# Side-chain substitutions in a minibinder against a Clp protease subunit

The target was ATP-dependent Clp protease proteolytic subunit 1 from Paraburkholderia xenovorans.

Target sequence: MHSSYPTITGLGLVPTVIEQSGRGERAYDIYSRLLRERIVFLVGPVNEQSASVIVAQLLFLESENPDKDISFYINSPGGSVYDGLAIYDTMQFIKPEVSTLCTGFAASMGTFLLTAGQRGKRYALPNARIMIHQPSGGSQGTAADVEIQAKEVLYLRERLNAMMAERTGRSIEEIARDTDRDNFMSAHAAKTYGLVDEVLETRAALGASPHLHDR

Starting binder sequence: MKPDEAEVVDADDDGVLFRLSDGRRIYVRPRNVVKLVKRGGNWALIFKDEDGDAYFYPFTDSDAEDVPDELSGPERYARALRLAIRFARRLLAR

In silico complex, binder last:
């Protein structure tokens, strides 16, 4: 039996919603409508395409209102470290605070971005699974080519471990040990570890939640 | 499993058995070692298969003494491999 679970990273099957206004009806795809509410999604892999869209959305929302929070919903197995760092740096660069919410799954660079949210505003839904591991790379070829790739992997490990340690409050040594292999956590274990700040059972638990019509 | 990442299968006092991304298993001894590279507590063992193709295995050793960035002398390959063996044994014991 063939798998039929497509990754949705762009303009796939996207429902249209109709919004009534004083000047009639306007049609939006659901993601464009939610973007008007300052909600950004990472669904599927971190790569050049998803990172460029998310970076653009973050910059657009800053230009619309630099003082209102952005909500960043994450369901991602990770992907490119470099494209993930582009998103991460943009989250830190812009003036609005960015909250994060794991819906379903966060792994690798997806988890890294989950932890990159504003301290105190990093969330997971109760059945979310959250995984951490060391960045890896692969190469074969001449010894000289392999050495270049190995040095890059070690640089990335050093930087990402230091950033994760800062974001969780754990030591770099602890992060290194805990990421030697894929390390899957429940939402509550991830909170205890310092990857998120709260596990949200319902919207009411959020307190100051984003709203589609909050103006 | 990530593509192209060597996986530790076993380790003894003399070497480490890796599974490569293509499924082959290679037992790495000092003669297979090309180099050890280091950045902070992060290490990579660079080794070769019998066809001369090179691979690397990254590992951490937060308990290591300060080891020079470049190992020298006639035992440098065995010394490099011993660090990887130590890490592999701890990993396998979990």
């Amino acid at each position: 039996m063939h798998s039929s679970y497509p990754t949705i990273t762009g303009l796939g099957l996207v429902p249209t919603v109709i919004e009534q206004s004083g000047r009639g009806e306007r049609a939006y795809d659901i993601y464009s409508r939610l973007l008007r509410e300052r909600i950004v999604f990472l669904v599927g892999p971190v790569n050049e395409q998803s990172a460029s869209v998310i970076v653009a959305q973050l910059l657009f929302l800053e230009s619309e209102n630099p003082d209102k929070d952005i909500s960043f919903y994450i369901n991602s197995p990770g992907g490119s470290v470099y494209d993930g760092l582009a998103i991460y740096d943009t989250m830190q660069f812009i003036k609005p605070e960015v909250s994060t919410l794991c819906t379903g799954f966060a792994a690798s660079m997806g988890t890294f971005l989950l932890t990159a949210g504003q301290r105190g505003k990093r969330y997971a839904l109760p059945n979310a699974r959250i995984m951490i591991h060391q960045p890896s790379g692969g190469s074969q070829g001449t010894a000289a080519d392999v050495e270049i790739q190995a040095k890059e992997v070690l640089y990335l490990r050093e930087r990402l471990n230091a950033m994760m340690a800062e974001r969780t409050g754990r030591s770099i040594e602890e992060i290194a040990r805990d990421t030697d292999r894929d390390n899957f956590m429940s939402a509550h274990a991830a909170k205890t570890y310092g990857l998120v700040d709260e596990v949200l059972e319902t919207r009411a638990a959020l307190g100051a939640s984003p709203h589609l019509h909050d103006r | 499993m990530k593509p192209d990442e060597a996986e530790v299968v076993d380790a003894d006092d003399d070497g480490v058995l890796f599974r490569l991304s293509d499924g082959r298993r290679i037992y790495v001894r000092p003669r297979n070692v090309v180099k050890l590279v280091k950045r902070g507590g992060n290490w990579a063992l660079i080794f070769k298969d019998e066809d001369g193709d090179a691979y690397f295995y990254p590992f951490t050793d937060s308990d290591a003494e300060d080891v020079p960035d470049e190992l020298s002398g006639p035992e440098r390959y065995a010394r490099a491999l011993r660090l990887a063996i130590r890490f592999a044994r701890r990993l396998l014991a979990r």

All structures and binding outcomes here were predicted by a computer model, not measured.

## 1. Thr60→Leu

Thr60, on the binder's sixth strand, only grazed the target's Gln134, Ala176 and Asp180. With leucine there, predicted binding was about the same, and the starting design remained the baseline. Leu60 settled against Gln134 and Ala176, but this modest addition of hydrophobic surface apparently counted for little.

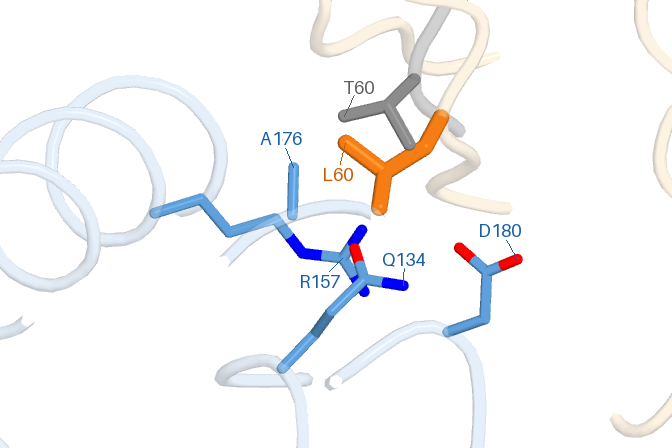
Thr60→Leu, with the old side chain in gray, the new one in orange, and target Gln134, Arg157, Ala176 and Asp180 in blue. Here and below, any dashes link polar atoms that lie close in one sampled model; only those that persist from model to model count as bonds in the text.

## 2. Trp43→Ile + Ala54→Thr

Binder Trp43 lay at the fringe of target Leu154, while Ala54 made a backbone hydrogen bond with target Gly141 and nestled against Ala143 and Val146. This candidate was predicted to bind far worse and was dropped. It could not be placed reliably on the target, leaving no contacts to interpret. Branched threonine may have crowded a tight site, or losing tryptophan may have unsettled the fold; neither substitution was tested alone.

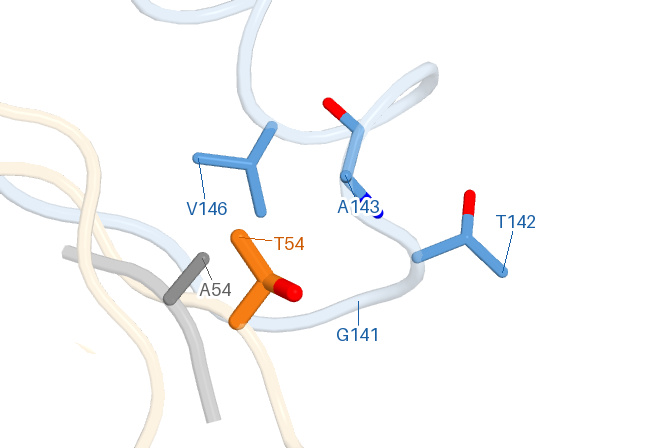
Ala54→Thr beside target Gly141, Thr142, Ala143 and Val146.

## 3. Thr60→Tyr

Thr60, with its marginal contacts to target Gln134, Ala176 and Asp180, was next replaced by an aromatic residue. The predicted effect was strongly positive, and this candidate became the baseline. Tyr60 lay against Glu173 and Ala176 on a target helix, and binder Asn42 gained contact with target Leu154. Since leucine had made no difference, the ring's reach and broad face probably mattered more than hydrophobicity alone.

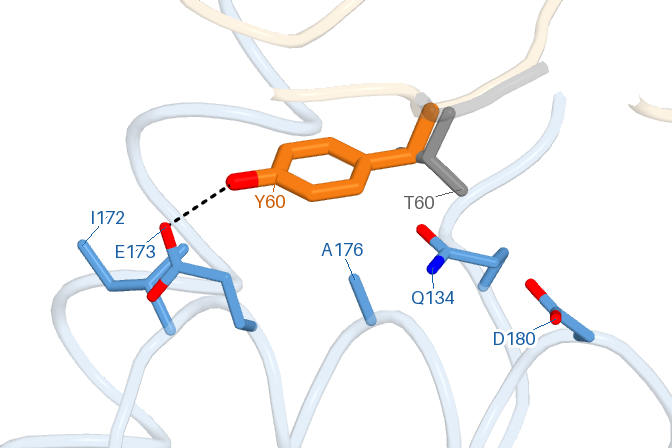
Thr60→Tyr among target Gln134, Ile172, Glu173, Ala176 and Asp180.

## 4. Met1→Ser

Met1, at the tip of the binder's N-terminal loop, had no persistent contact with the target. Serine made a better predicted binder and was carried forward. Ser1 only brushed target Ser136, so the contacts did not account for the gain.

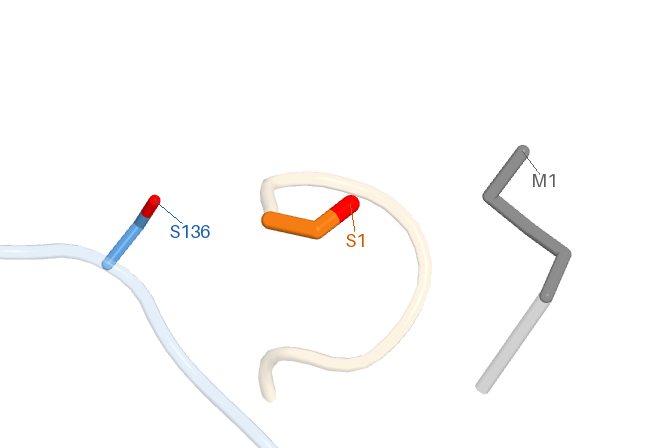
Met1→Ser near target Ser136, with the old binder superimposed on the new pose.

## 5. Val37→Leu

Val37, on the binder's fourth strand, rested against target Glu147. Lengthening it to leucine left expected affinity essentially unchanged, and the baseline stood. Leu37 reached beyond Glu147 to Ala150 and Lys151 on the same helix. Meanwhile, binder Tyr60 traded its packing on target Ile172 and Glu173 for a hydrogen bond to Glu173, which may have offset any benefit.

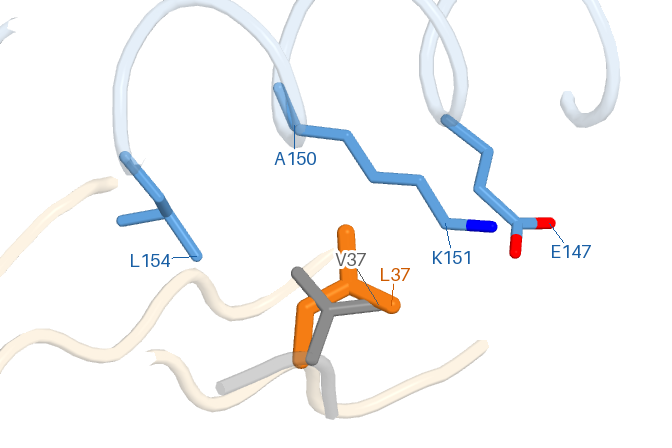
Val37→Leu facing target Glu147, Ala150, Lys151 and Leu154.

## 6. Pro58→Tyr

Pro58, on the binder's sixth strand, sat against target Arg157. Tyrosine was predicted to weaken binding greatly and was rejected. Tyr58 hydrogen-bonded to the backbone of target Gly137 and touched Val153, Leu154 and Arg157. However, binder Val37 and Ile46 both lost target Glu147, and binder Asp53 lost its bond to Gln140. The bulky ring probably won its own contacts by displacing the surrounding sheet.

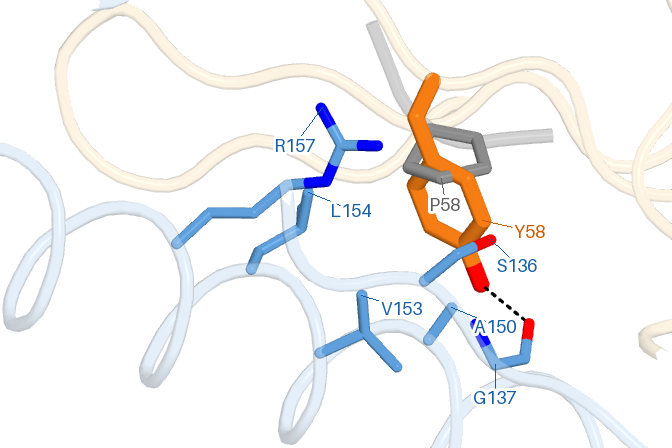
Pro58→Tyr with target Gly137, Val153, Leu154, Arg157 and their neighbors.

## 7. Asp53→Asn

Binder Asp53, also on the sixth strand, formed a hydrogen bond with target Gln140. Its uncharged counterpart was predicted to bind about equally well and was not adopted. Asn53 still touched Gln140, though without the bond. That bond may have been dispensable, or new ones elsewhere, to target Arg157 and Glu173, may have compensated.

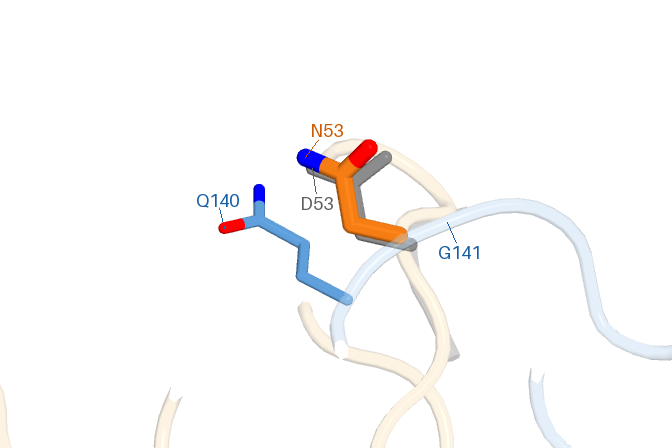
Asp53→Asn next to target Gln140 and Gly141.

## 8. Asn42→Asp + Phe87→His

Asn42, on the binder's fifth strand, touched target Leu154, and Phe87, on the binder's helix, leaned on target Asp180. Together the substitutions were expected to reduce affinity, so neither was kept. Asp42 formed a salt bridge with target Arg157, and His87 a hydrogen bond with Asp180. Polar pairs must give up water to form, and these may not have repaid the lost packing, although the two effects could not be separated.

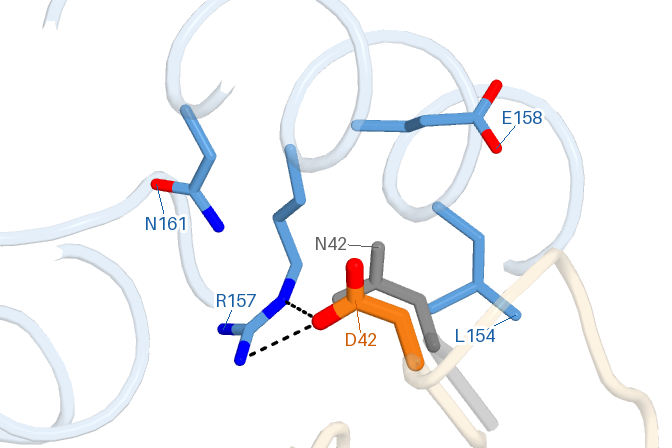
Asn42→Asp near target Leu154, Arg157, Glu158 and Asn161.

## 9. Lys38→Leu

Lys38, on the binder's fourth strand, made only glancing contact with target Leu154. The leucine candidate was a poorer predicted binder and was set aside. Leu38 was just as peripheral, and neighboring Val37 lost its contact with target Glu147. An indirect shift of the strand was possible, but the contacts offered no clear explanation.

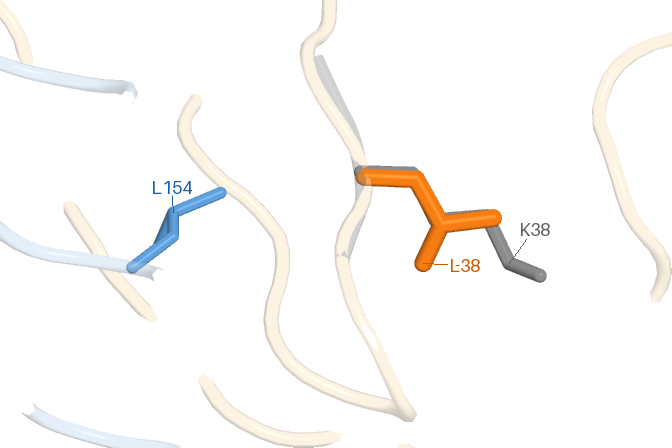
Lys38→Leu shown with target Leu154.

## 10. Ser1→Met + Asp4→Leu

In the binder's N-terminal loop, Ser1 skimmed target Ser136 and Asp4 lay against Gly138. The predicted effect of replacing both was neutral, leaving the baseline in place. Met1 touched target Ser139, Asp145 and Gln149, while Leu4 made backbone hydrogen bonds with Gly138 and Ser139 and rested on Gln140. The cost of ordering a flexible terminus may have canceled these additions.

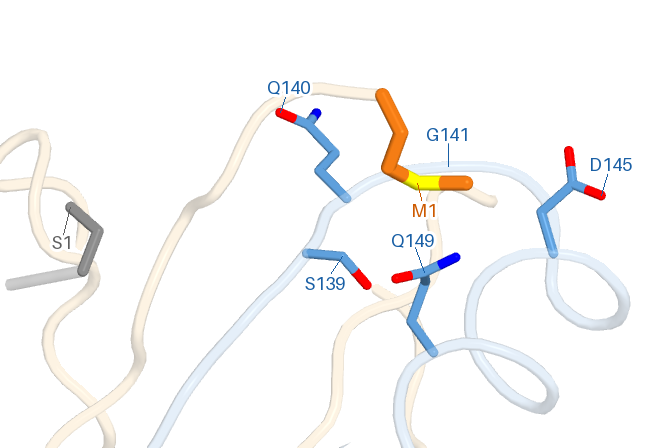
Ser1→Met near target Ser139, Asp145 and Gln149, with the old binder overlaid on the new pose.

## 11. Asp4→Asn

Binder Asp4, which contacted target Gly138, was now changed by itself. Predicted binding hardly moved, and aspartate stayed. Asn4 hydrogen-bonded to the backbone of target Ser139 and touched Gln140, but binder Ala54 and Tyr55 lost their bonds to target Gly141 and Gln140. Contacts along this target loop seemed to have been merely redistributed.

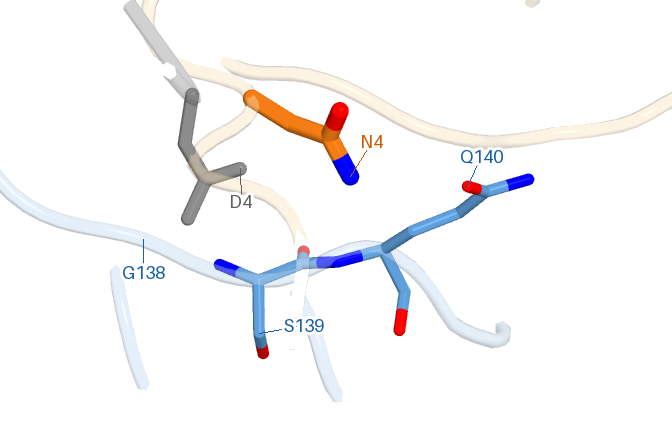
Asp4→Asn alongside target Gly138, Ser139 and Gln140.

## 12. Ser62→Pro

Ser62, in the loop after the binder's sixth strand, scarcely reached target Glu173. Proline gave a comparable predicted binder and was not retained. Its contact with Glu173 was equally faint, suggesting that this edge position tolerated a stiffer backbone without profiting from it.

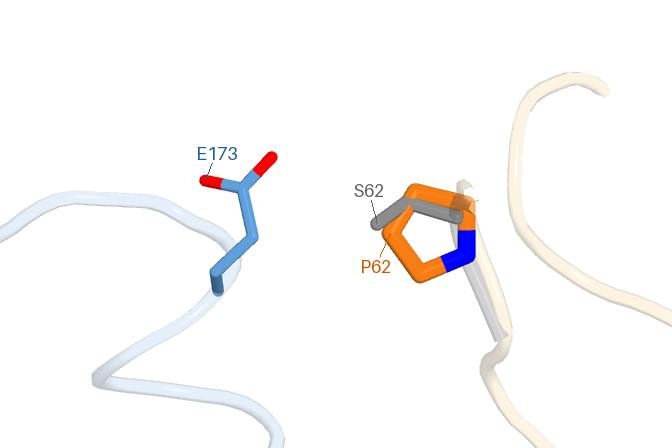
Ser62→Pro shown with target Glu173.

## 13. Leu91→Glu

Leu91, on the binder's helix, lay across target Asp180 and Arg181. Glutamate was predicted to bind worse, so leucine remained. Glu91 formed a salt bridge and a backbone hydrogen bond with Arg181, but also brought negative charge close to Asp180. Repulsion and lost packing together probably outweighed the attraction.

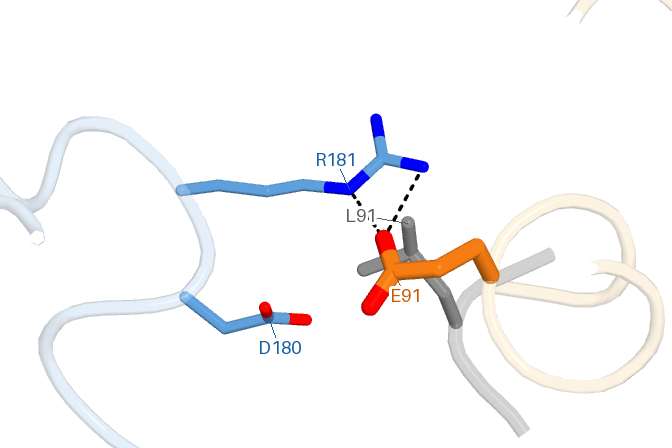
Leu91→Glu opposite target Asp180 and Arg181.

## 14. Asp4→Val + Val37→Leu

In the baseline, binder Asp4 touched target Gly138 and binder Val37 touched Glu147. The pair was predicted to strengthen binding slightly, and both substitutions entered the baseline. Val4 made a backbone hydrogen bond with target Ser139 and lay against Gln140, which also gained bonds from binder Lys2 and Arg24. Leu37 again spanned target Glu147, Ala150 and Lys151. Because Leu37 alone had been neutral, the small gain may have come from Val4 or from the combination.

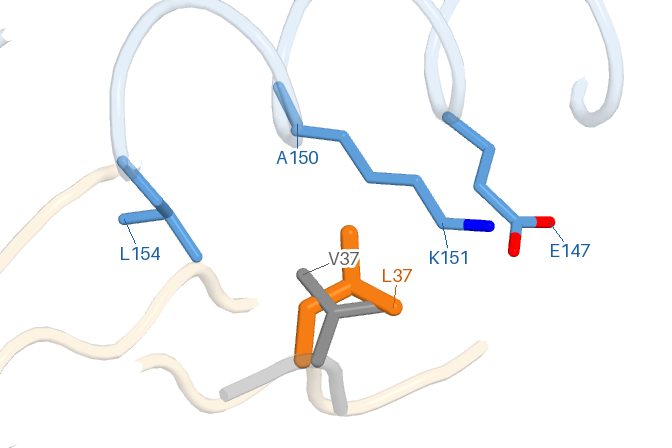
Val37→Leu against target Glu147, Ala150, Lys151 and Leu154.

## 15. Leu91→Arg

Binder Leu91, still resting on target Asp180 and Arg181, was this time given a positive charge. Expected affinity was similar, and the baseline was unchanged. Arg91 kept both packing contacts and formed a salt bridge with Asp180, while approaching the like charge of Arg181. Its long aliphatic stem probably stood in for leucine in a way that glutamate had not.

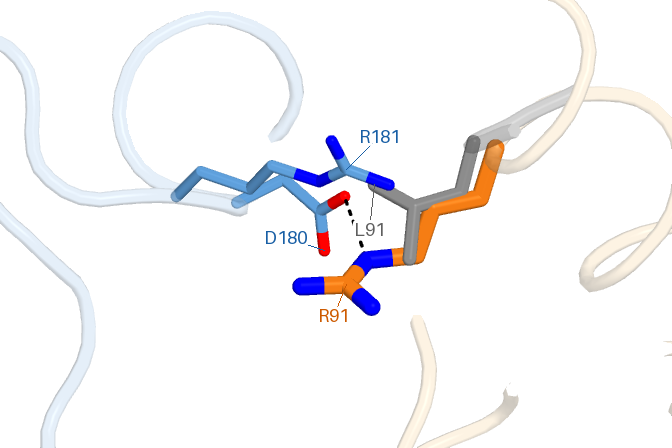
Leu91→Arg beside target Asp180 and Arg181.

## 16. Pro3→Thr + Tyr60→Lys

Binder Pro3 lightly touched target Gly138 and Ser139, while Tyr60 covered target Ile172, Glu173 and Ala176. The predicted effect was strongly negative, and the candidate was discarded. Thr3 remained marginal. Lys60 kept contact with Ala176 and formed a salt bridge with target Asp180, but left Ile172 and Glu173 and came near the target's positive Arg157. Losing the ring was a plausible cause, given the earlier results at position 60, though a contribution from Thr3 could not be excluded.

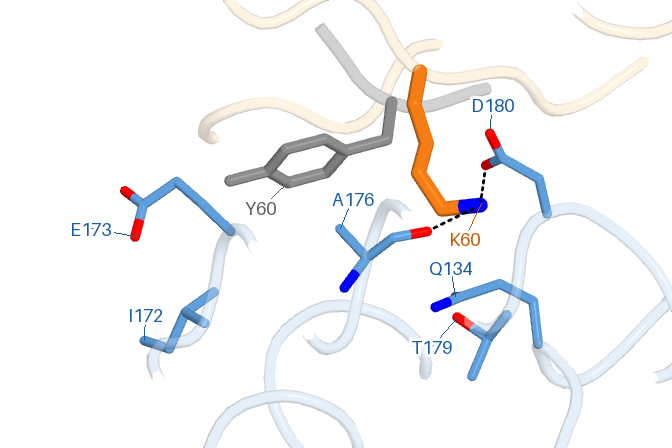
Tyr60→Lys among target Gln134, Ile172, Glu173, Ala176 and Asp180.

## 17. Arg24→His

Arg24 reached from the binder's third strand to hydrogen-bond with target Gln140. Histidine was expected to reduce affinity and was not taken forward. His24 had no lasting target contact, and binder Val4 lost its backbone bond with target Ser139. The shorter side chain probably could not span the gap to this loop.

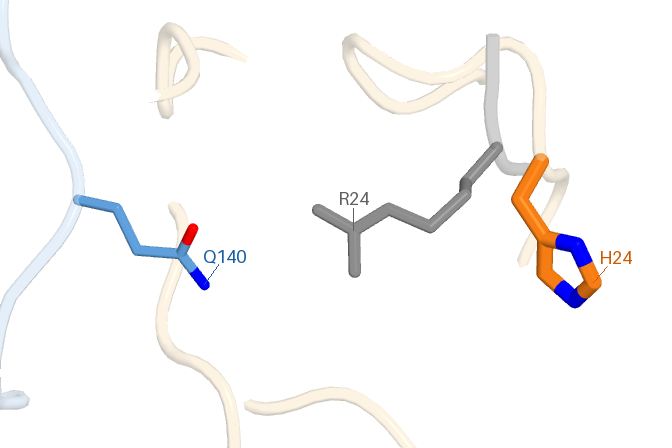
Arg24→His shown with target Gln140.

## 18. Glu5→His + Asp53→Tyr

Binder Glu5 hydrogen-bonded to target Ser136 and lay over Gly137 and Gly138, while binder Asp53 bonded to Gln140. This candidate was predicted to bind worse, and the baseline held. His5 bonded to the backbones of both glycines, but Tyr53 left Gln140 and only grazed target Gly141. Binder Lys2 also lost its bond to Gln140, and Tyr60 its packing on target Ile172 and Glu173. These losses may explain the decline, which could not be assigned to either substitution.

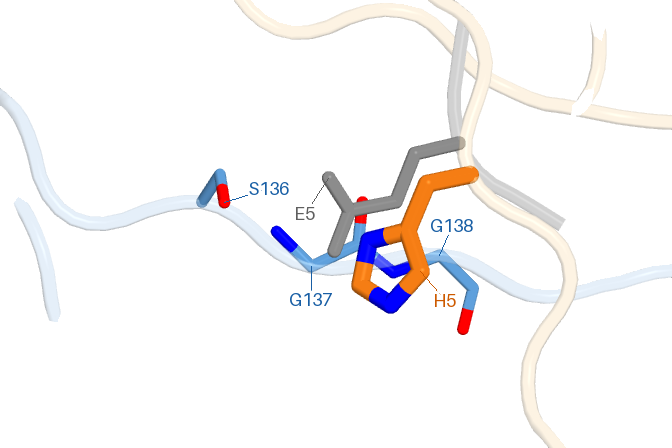
Glu5→His next to target Ser136, Gly137 and Gly138.

## What the predictions favor against this target

Candidate 14 was the best design overall. It carried Met1→Ser + Asp4→Val + Val37→Leu + Thr60→Tyr, had a confidently modelled interface, and was predicted to bind far better than the start.

Final binder sequence: SKPVEAEVVDADDDGVLFRLSDGRRIYVRPRNVVKLLKRGGNWALIFKDEDGDAYFYPFYDSDAEDVPDELSGPERYARALRLAIRFARRLLAR

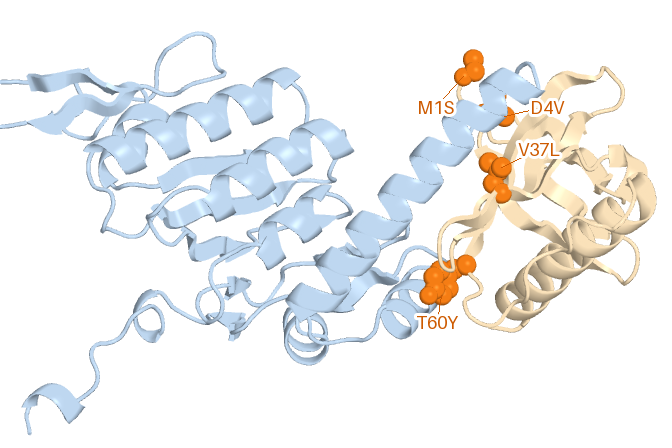
The final complex, with the target in pale blue, the binder in pale orange, and side chains that differ from the start as orange spheres.

The predictions favored an interface centered on the binder's sixth strand: compact residues at 54 and 58, Phe56 between the target's glycine-rich loop and the adjoining helix, and above all tyrosine at 60 against target Ile172, Glu173 and Ala176. On the fourth strand, an aliphatic residue at 37 sat between Lys35 and Arg39, which formed salt bridges with target Glu147 and Glu158. Binder positions 35, 39 and 56 were never varied, so their roles rested on modelled contacts alone.

Around target Ser139 and Gln140, the favored binder paired its N-terminal backbone with the loop and offered a long hydrogen-bond donor at 24. Serine was preferred at 1 and lysine at 38, for unclear reasons, and either leucine or arginine suited 91.

The predictions argued against a bulky ring at 58, an acid at 91, and the paired changes at 43 and 54, 42 and 87, 3 and 60, and 5 and 53. Candidates that gave up existing packing for a new salt bridge were repeatedly poorer predicted binders.